# A nanobody against a bacterial carrier domain-containing protein

The target is a carrier domain-containing protein from Bacteria: MNDEAILERLQEIMADVFDEDDLVVTRDTTAEDVEEWDSLSHIRLMVAIEREFNVKFTNAEIESLESVGDLVDKLKAKTS

The starting nanobody, numbered sequentially rather than by an antibody scheme: QVQLVESGGGLVQAGGSLRLSCAASGSISSIIAMGWYRQAPGKQRDFLAVIDSEGKTDYADSVKGRFTISRDNAKNTAYLQMNSLKVEDTAVYYCAAVPGRNIWSMYWGQGTQVTVSS

Predicted starting complex, target first:
């Protein structure tokens, strides 16, 4: 998948997990930018991402993420 | 570095109950959230439940009313009480934790097998 397709799919997953139909994210979006993105929803989000992309993150890979853009890059690498 | 160790899995007959534990250890100051998911061979992983340090919870609709998440903050341990178990609940059960201020510092456990026989 290309970067734009990955970002669009992530936005759909996040909108569902956060119950926020109007959610728009960019590569620069962080958890601090989204009110509904807290420690509880983050666990649910990461499980949903692994399910929908059929990928597995190591603990080291998760620890390296700081933004939606980092997540897009990691997903692109794991789905290429 | 944080380690999560699941325990309490095993073989149980349908209609029975099990209680899973997830103990967090290592270089941690506090754990602000813990949760559970599961995966059966050849199936997609399922989110099950989460709990924060204040006891706020969220559950997947598929397990609401049968599964209860709880935690002991002094032991950095989460529990999953599973009642009315079905054959379809057979899976490896995994713990997750967010051990601090940075939610990206999330960890997965290694898993414990639960097998429900008819």
């Amino acid at each position: 998948m290309n970067d734009e397709a990955i970002l669009e799919r992530l936005q759909e997953i996040m909108a569902d997990v956060f119950d926020e139909d109007d959610l728009v994210v960019t590569r620069d979006t962080t958890a601090e930018d989204v009110e509904e993105w807290d420690s509880l929803s983050h666990i649910r989000l990461m499980v949903a991402i692994e399910r929908e992309f059929n990928v597995k993150f190591t603990n080291a890979e998760i620890e390296s993420l700081e933004s939606v853009g980092d997540l897009v890059d990691k997903l692109k690498a794991k789905t290429s | 570095q944080v380690q999560l160790v699941e325990s309490g899995g095993g073989l149980v007959q349908a209609g029975g109950s099990l209680r899973l534990s997830c103990a967090a250890s290592g270089s941690i100051s506090s754990i602000i959230a813990m949760g559970w998911y599961r995966q059966a061979p050849g199936k997609q992983r399922d989110f099950l439940a989460v709990i924060d340090s204040e006891g706020k919870t969220d559950y997947a609709d598929s397990v609401k009313g049968r599964f209860t998440i709880s935690r002991d903050n002094a032991k950095n341990t989460a529990y999953l009480q599973m009642n009315s178990l079905k054959v379809e609940d057979t899976a490896v059960y995994y713990c997750a934790a967010v051990p601090g201020r940075n939610i990206w510092s999330m960890y997965w456990g290694q898993g414990t097998q639960v097998t429900v026989s008819s």

All structures here are computed, so every effect on binding is a prediction, not a measurement.

## The binder's CDR2

What does I51Y, in CDR2, do to the starting design?

Predicted binding is weaker, so the starting design remains the incumbent, the best design so far. The binder's Ile51 only grazes target Leu40, and tyrosine makes no lasting contact with the target. So small a change in contacts does little to explain the result.

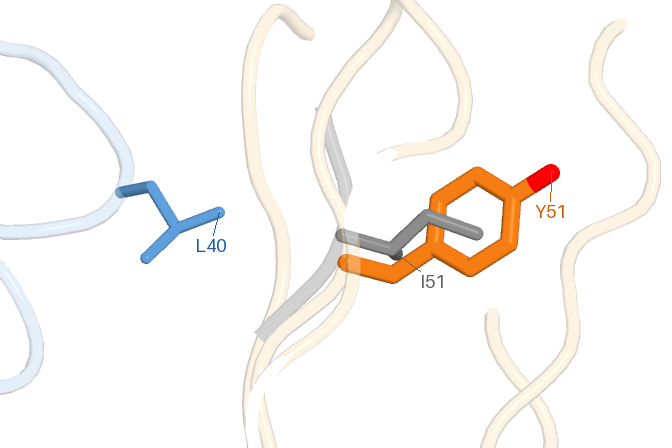
The I51Y mutation near target Leu40, with the old side chain in gray, the new one in orange and target residues in blue. The close-ups each come from a single predicted structure, whose polar contacts are dashed; the text goes by what most predictions agree on, which may be fewer bonds.

How does the neighboring mutation D52I fare?

It is disfavored by the calculation. The binder's Asp52 and its replacement both rest against target Leu40, and the candidate even adds contacts elsewhere, including a hydrogen bond from its Trp104 to the backbone of target Glu66. Isoleucine might seem the natural partner for a leucine, and the contacts do not explain the drop.

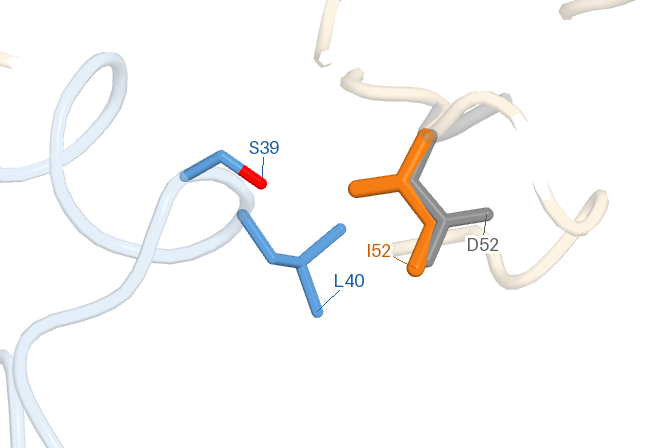
The D52I mutation beside target Ser39 and Leu40.

What follows from V50L, also in CDR2?

The mutation is expected to reduce affinity. The binder's Val50 nestles against Leu40 and Ile43 on a target helix, whereas the leucine candidate cannot be placed reliably on the target. This hydrophobic spot may have room only for a short side chain.

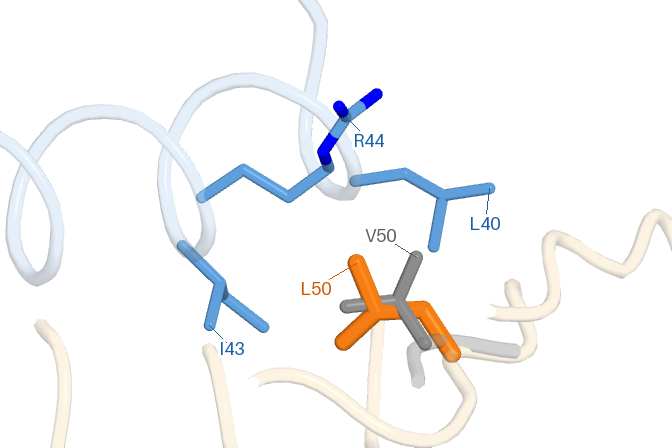
The V50L mutation with target Leu40, Ile43 and Arg44.

## CDR1 and CDR3 along the target helix

What is the effect of I32S, in CDR1?

It is predicted to be beneficial, and this candidate becomes the incumbent. The binder's Ile32 simply leans on target Ser39, while serine forms a hydrogen bond with it. Binder Ala96 also comes into contact with target Ile43. A small polar group appears to suit the target's hydroxyl better than a hydrocarbon does.

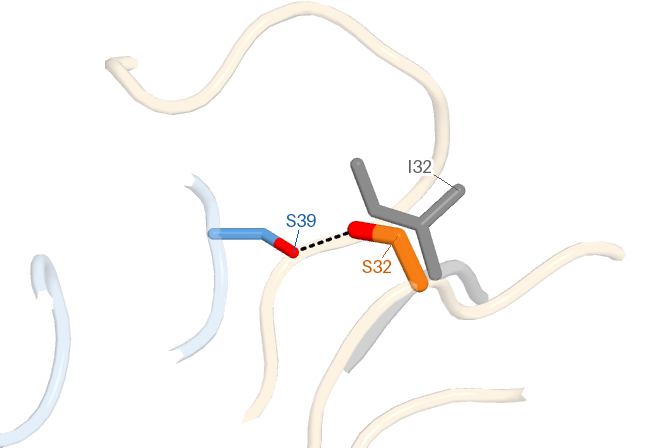
The I32S mutation next to target Ser39.

How does I103Y, in CDR3, compare with the incumbent?

It scores below the incumbent. The binder's Ile103 touches target Ala31, Trp37, Ser39 and His42, and its backbone hydrogen-bonds to His42. Tyrosine keeps that bond and the contacts with Ala31 and His42, but loses Trp37 and Ser39. Its long, flat ring probably fits this niche less well than a compact side chain.

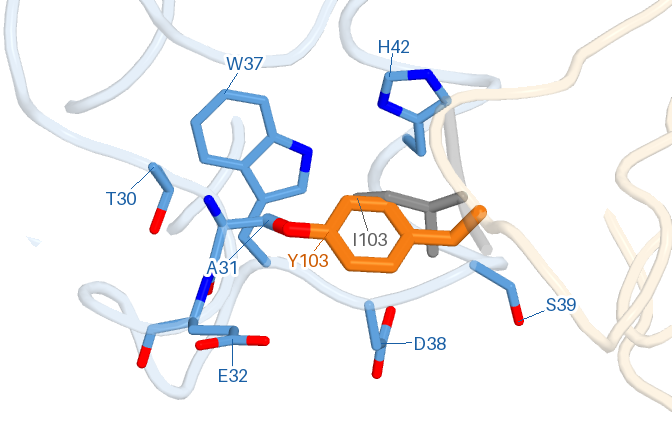
The I103Y mutation among target residues including Ala31, Trp37, Ser39 and His42.

What happens with M106L, further along CDR3?

The calculation disfavors it. The binder's Met106 lies across target His42, Ile43 and Met46, and leucine trades Ile43 for Ile62. Binder Ser32 and Trp108 also lose their hydrogen bonds to target Ser39 and Glu50, respectively. A branched side chain may be unable to follow this surface as flexible methionine does.

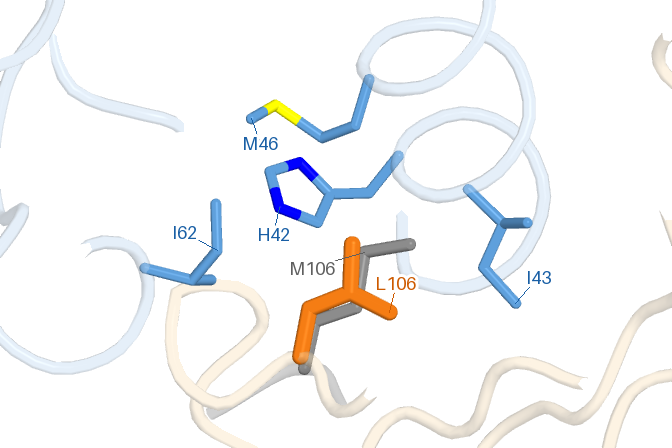
The M106L mutation with target His42, Ile43, Met46 and Ile62.

What does G35A, at the end of CDR1, do?

Predicted binding is much weaker. The binder's Gly35 makes only glancing contact with target Ile43, and with alanine there the model finds no dependable arrangement of the complex. Even a methyl group may crowd the target helix or nearby binder side chains.

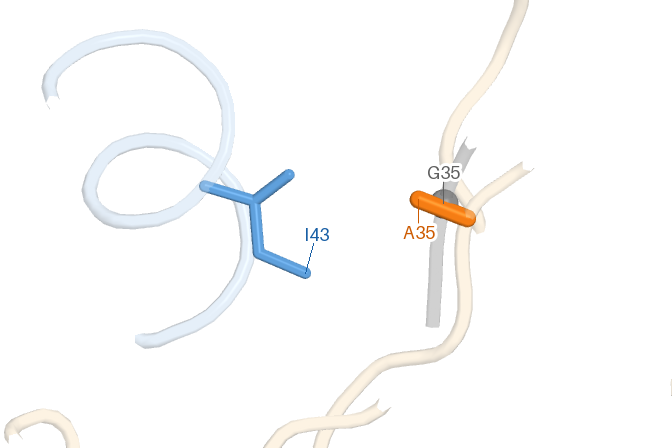
The G35A mutation near target Ile43.

How does I103V, in CDR3, fare?

It is expected to enhance affinity and joins I32S in the incumbent. Valine retains the contact and backbone hydrogen bond with target His42, and touches Asp38 in place of Ala31, Trp37 and Ser39. Binder Met106 now reaches target Ile62, although binder Tyr107 loses contact with target Glu63. The shorter side chain may let the loop settle more comfortably.

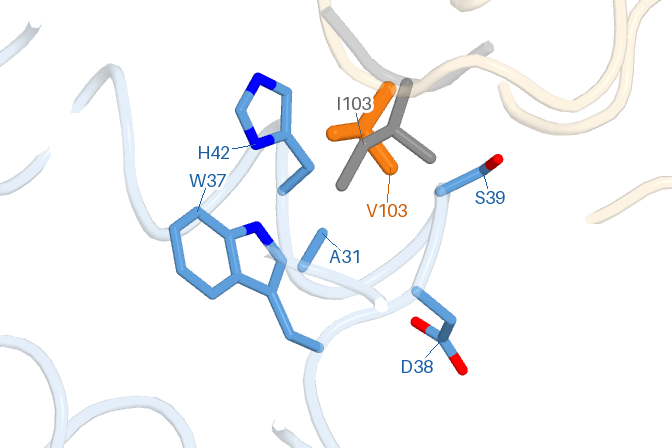
The I103V mutation with target Ala31, Trp37, Asp38, Ser39 and His42.

What comes of M106Q, in the same loop?

This candidate scores below the incumbent. Glutamine still meets target His42, Ile43 and Met46, but not Ile62. It resembles methionine in length, yet its polar amide is probably a poor match for this largely hydrophobic patch. Together with the leucine result, this suggests that both shape and nonpolar character matter.

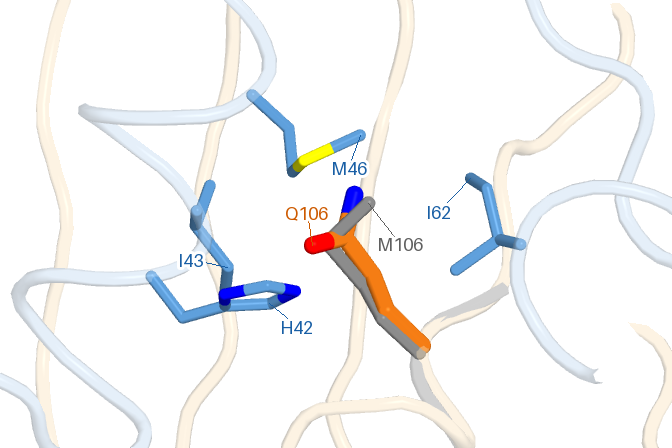
The M106Q mutation facing target His42, Ile43, Met46 and Ile62.

What is the effect of A96F, at the base of CDR3?

It is predicted to be strongly deleterious. Alanine and phenylalanine both touch target Ile43, but the framework contacts rearrange. Binder Phe47 moves from target Arg44 to Ile43, binder Gln44 leaves target Arg51, and binder Arg45 stops resting on target Glu50 while gaining a hydrogen bond to the backbone of target Phe57. The bulky ring seems to push the binder into a different pose.

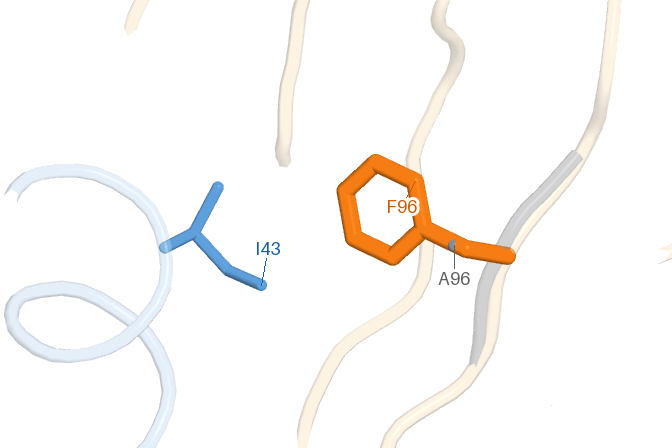
The A96F mutation at target Ile43, with the old binder laid onto the new pose.

What do V98T and V103I, both in CDR3, do together?

Affinity is expected to fall sharply. The binder's Val98 touches target Ser39 and Ile43, while threonine keeps only Ile43. The restored Ile103 just brushes target His42, without the backbone hydrogen bond, and binder Arg101 comes to lie against target Ala31, Trp37 and Asp38. Undoing I103V probably costs something, and threonine's hydroxyl may add to that, but their shares cannot be separated.

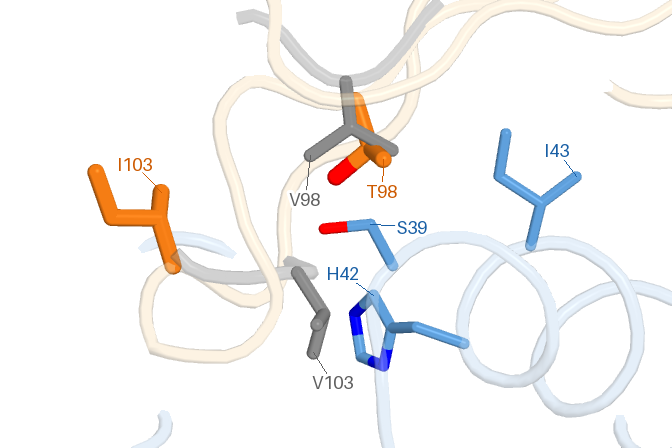
The V98T and V103I mutations near target Ser39, His42 and Ile43, with the old binder laid onto the new pose.

## CDR2 and CDR3 across the binding face

How does Y59I in CDR2 fare alongside Y107P in CDR3?

The pair is strongly disfavored by the calculation. Neither side chain at binder position 59 holds a contact with the target. Binder Tyr107 rests on target Asn59, which proline scarcely reaches, and the adjacent Trp108 loses its hydrogen bond to target Glu50. Proline's rigid backbone could distort the end of CDR3, though Y59I may also contribute.

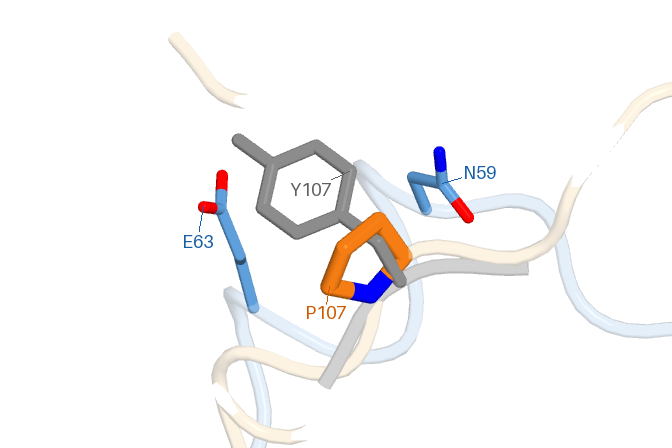
The Y107P mutation near target Asn59 and Glu63.

What does V103N, in CDR3, do?

It is expected to reduce affinity. Valine's contacts with target Asp38 and His42 disappear, asparagine finds no stable partner, and the backbone hydrogen bond to His42 passes to binder Trp104. Binder Ser32 also loses its bond to target Ser39. Being small is apparently not enough here, and the side chain seems to need to be nonpolar too.

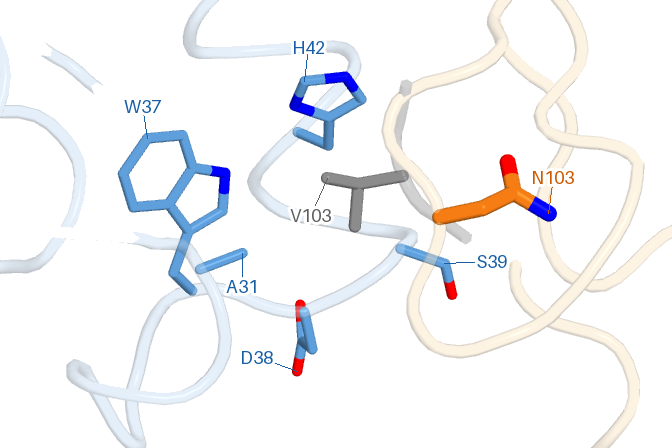
The V103N mutation with target Ala31, Trp37, Asp38, Ser39 and His42.

What follows from V98D, in the same loop?

Predicted binding is far weaker. Aspartate gains a hydrogen bond to target Ser39 but gives up valine's contact with Ile43, and binder Ala96 loses Ile43 as well. The cost of placing a charge beside a hydrophobic residue probably outweighs the new bond. The candidate containing polar Thr98 is consistent with that reading.

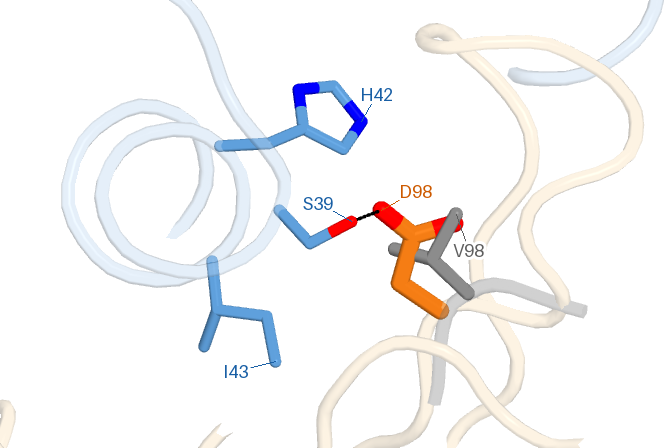
The V98D mutation beside target Ser39, His42 and Ile43.

How do V50Y in CDR2 and V103I in CDR3 compare with the incumbent?

Together they score far below it. The model gives no trustworthy placement, so nothing can be said about what replaces binder Val50's contacts with target Leu40 and Ile43, or binder Val103's with target Asp38 and His42. Crowding by tyrosine would agree with the V50L result, but the return to Ile103 may share the blame.

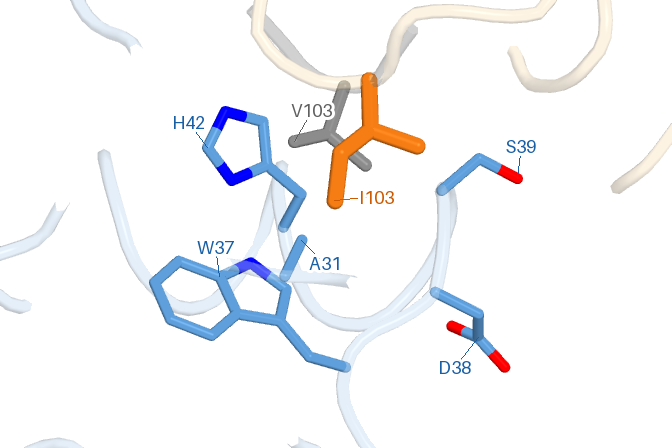
The V103I mutation among target Ala31, Trp37, Asp38, Ser39 and His42.

What is the effect of D52Y, in CDR2?

The calculation strongly disfavors it. In the incumbent, binder Asp52 only skims target Leu40, whereas tyrosine presses against it. As with D52I, the contacts do not account for the outcome. The position may prefer a small polar residue, perhaps to maintain the shape of CDR2.

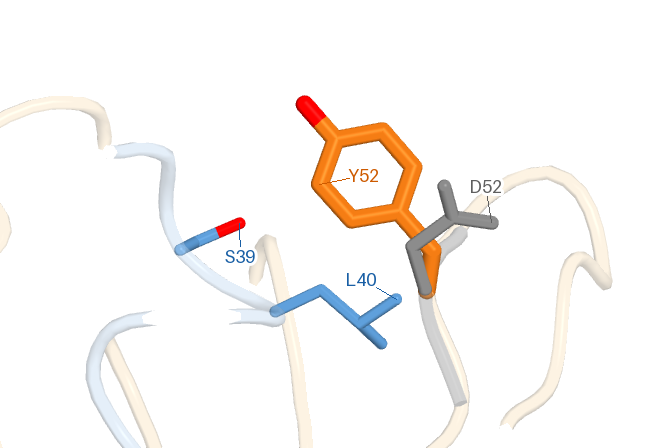
The D52Y mutation next to target Ser39 and Leu40.

What do I51F in CDR2 and Y107E in CDR3 do together?

The pair is predicted to be beneficial, and both mutations enter the incumbent. Binder Phe51, like isoleucine, only grazes target Leu40. Binder Glu107 keeps tyrosine's contact with target Asn59 and adds a hydrogen bond, while binder Val103 loses contact with target Asp38. A carboxylate is a good acceptor for an asparagine amide, but neither mutation is tested alone, so neither can take the credit.

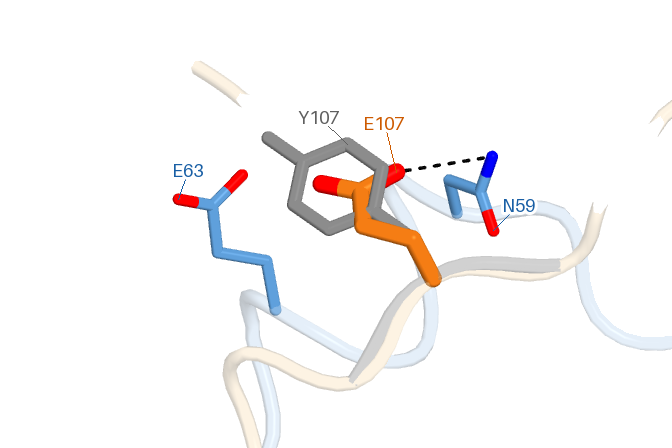
The Y107E mutation with target Asn59 and Glu63.

How does M106Q, in CDR3, fare on this incumbent?

It is expected to reduce affinity greatly. Binder Met106 spans target His42, Ile43, Met46 and Ile62, while the glutamine candidate yields no reliable model of the complex. The direction matches the earlier M106Q result, again suggesting that this patch needs a nonpolar partner.

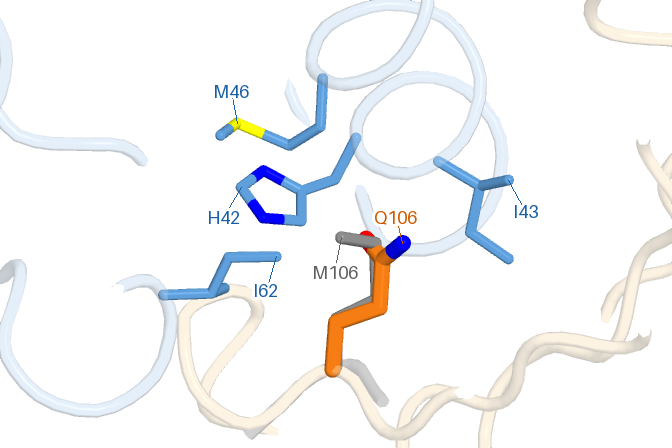
The M106Q mutation near target His42, Ile43, Met46 and Ile62.

## The whole interface

The best design carries I32S, I51F, I103V and Y107E. It scores far above the starting design, although its modeled interface is only moderately confident.

Its sequence is: QVQLVESGGGLVQAGGSLRLSCAASGSISSISAMGWYRQAPGKQRDFLAVFDSEGKTDYADSVKGRFTISRDNAKNTAYLQMNSLKVEDTAVYYCAAVPGRNVWSMEWGQGTQVTVSS

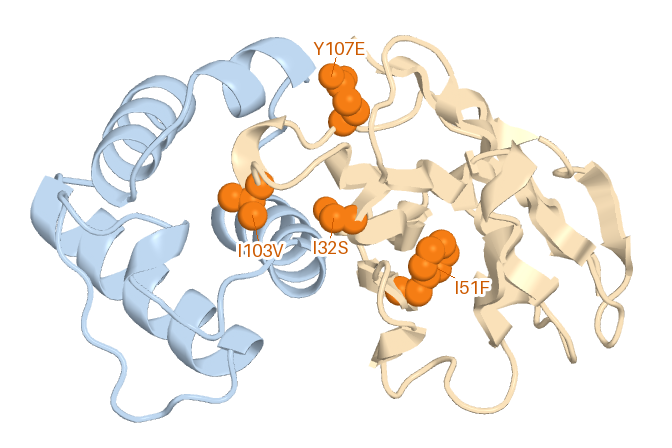
The final complex, with the target in pale blue, the binder in pale orange and side chains that differ from the start as orange spheres.

The predictions favor a binder that closely covers the target's helical face of Leu40, His42, Ile43, Met46 and Val47, along with nearby Ile62. Small residues suit binder positions 35, 50, 96 and 98 around target Ile43: glycine, valine, alanine and valine, respectively. Compact, nonpolar Val103 sits at target His42, and flexible Met106 bridges toward target Ile62.

Other modeled contacts are never tested by mutation. Binder Trp104 lies against target Trp37, His42 and Leu65, and binder Trp108 covers target Met46, Val47 and Ile62 while hydrogen-bonding to Glu50. Binder Arg45, Asp46 and Asp58 form salt bridges with target Glu50, Arg51 and Arg44, respectively.

Around the hydrophobic center, the predictions favor polar partners: binder Ser32 for target Ser39 and, less certainly because it arrives with Phe51, binder Glu107 for target Asn59. They also favor keeping binder Asp52 over isoleucine or tyrosine. They argue against extra bulk at binder positions 35, 50, 96 and 103, polar side chains at 98, 103 and 106, leucine at 106, tyrosine at 51, and possibly proline at 107.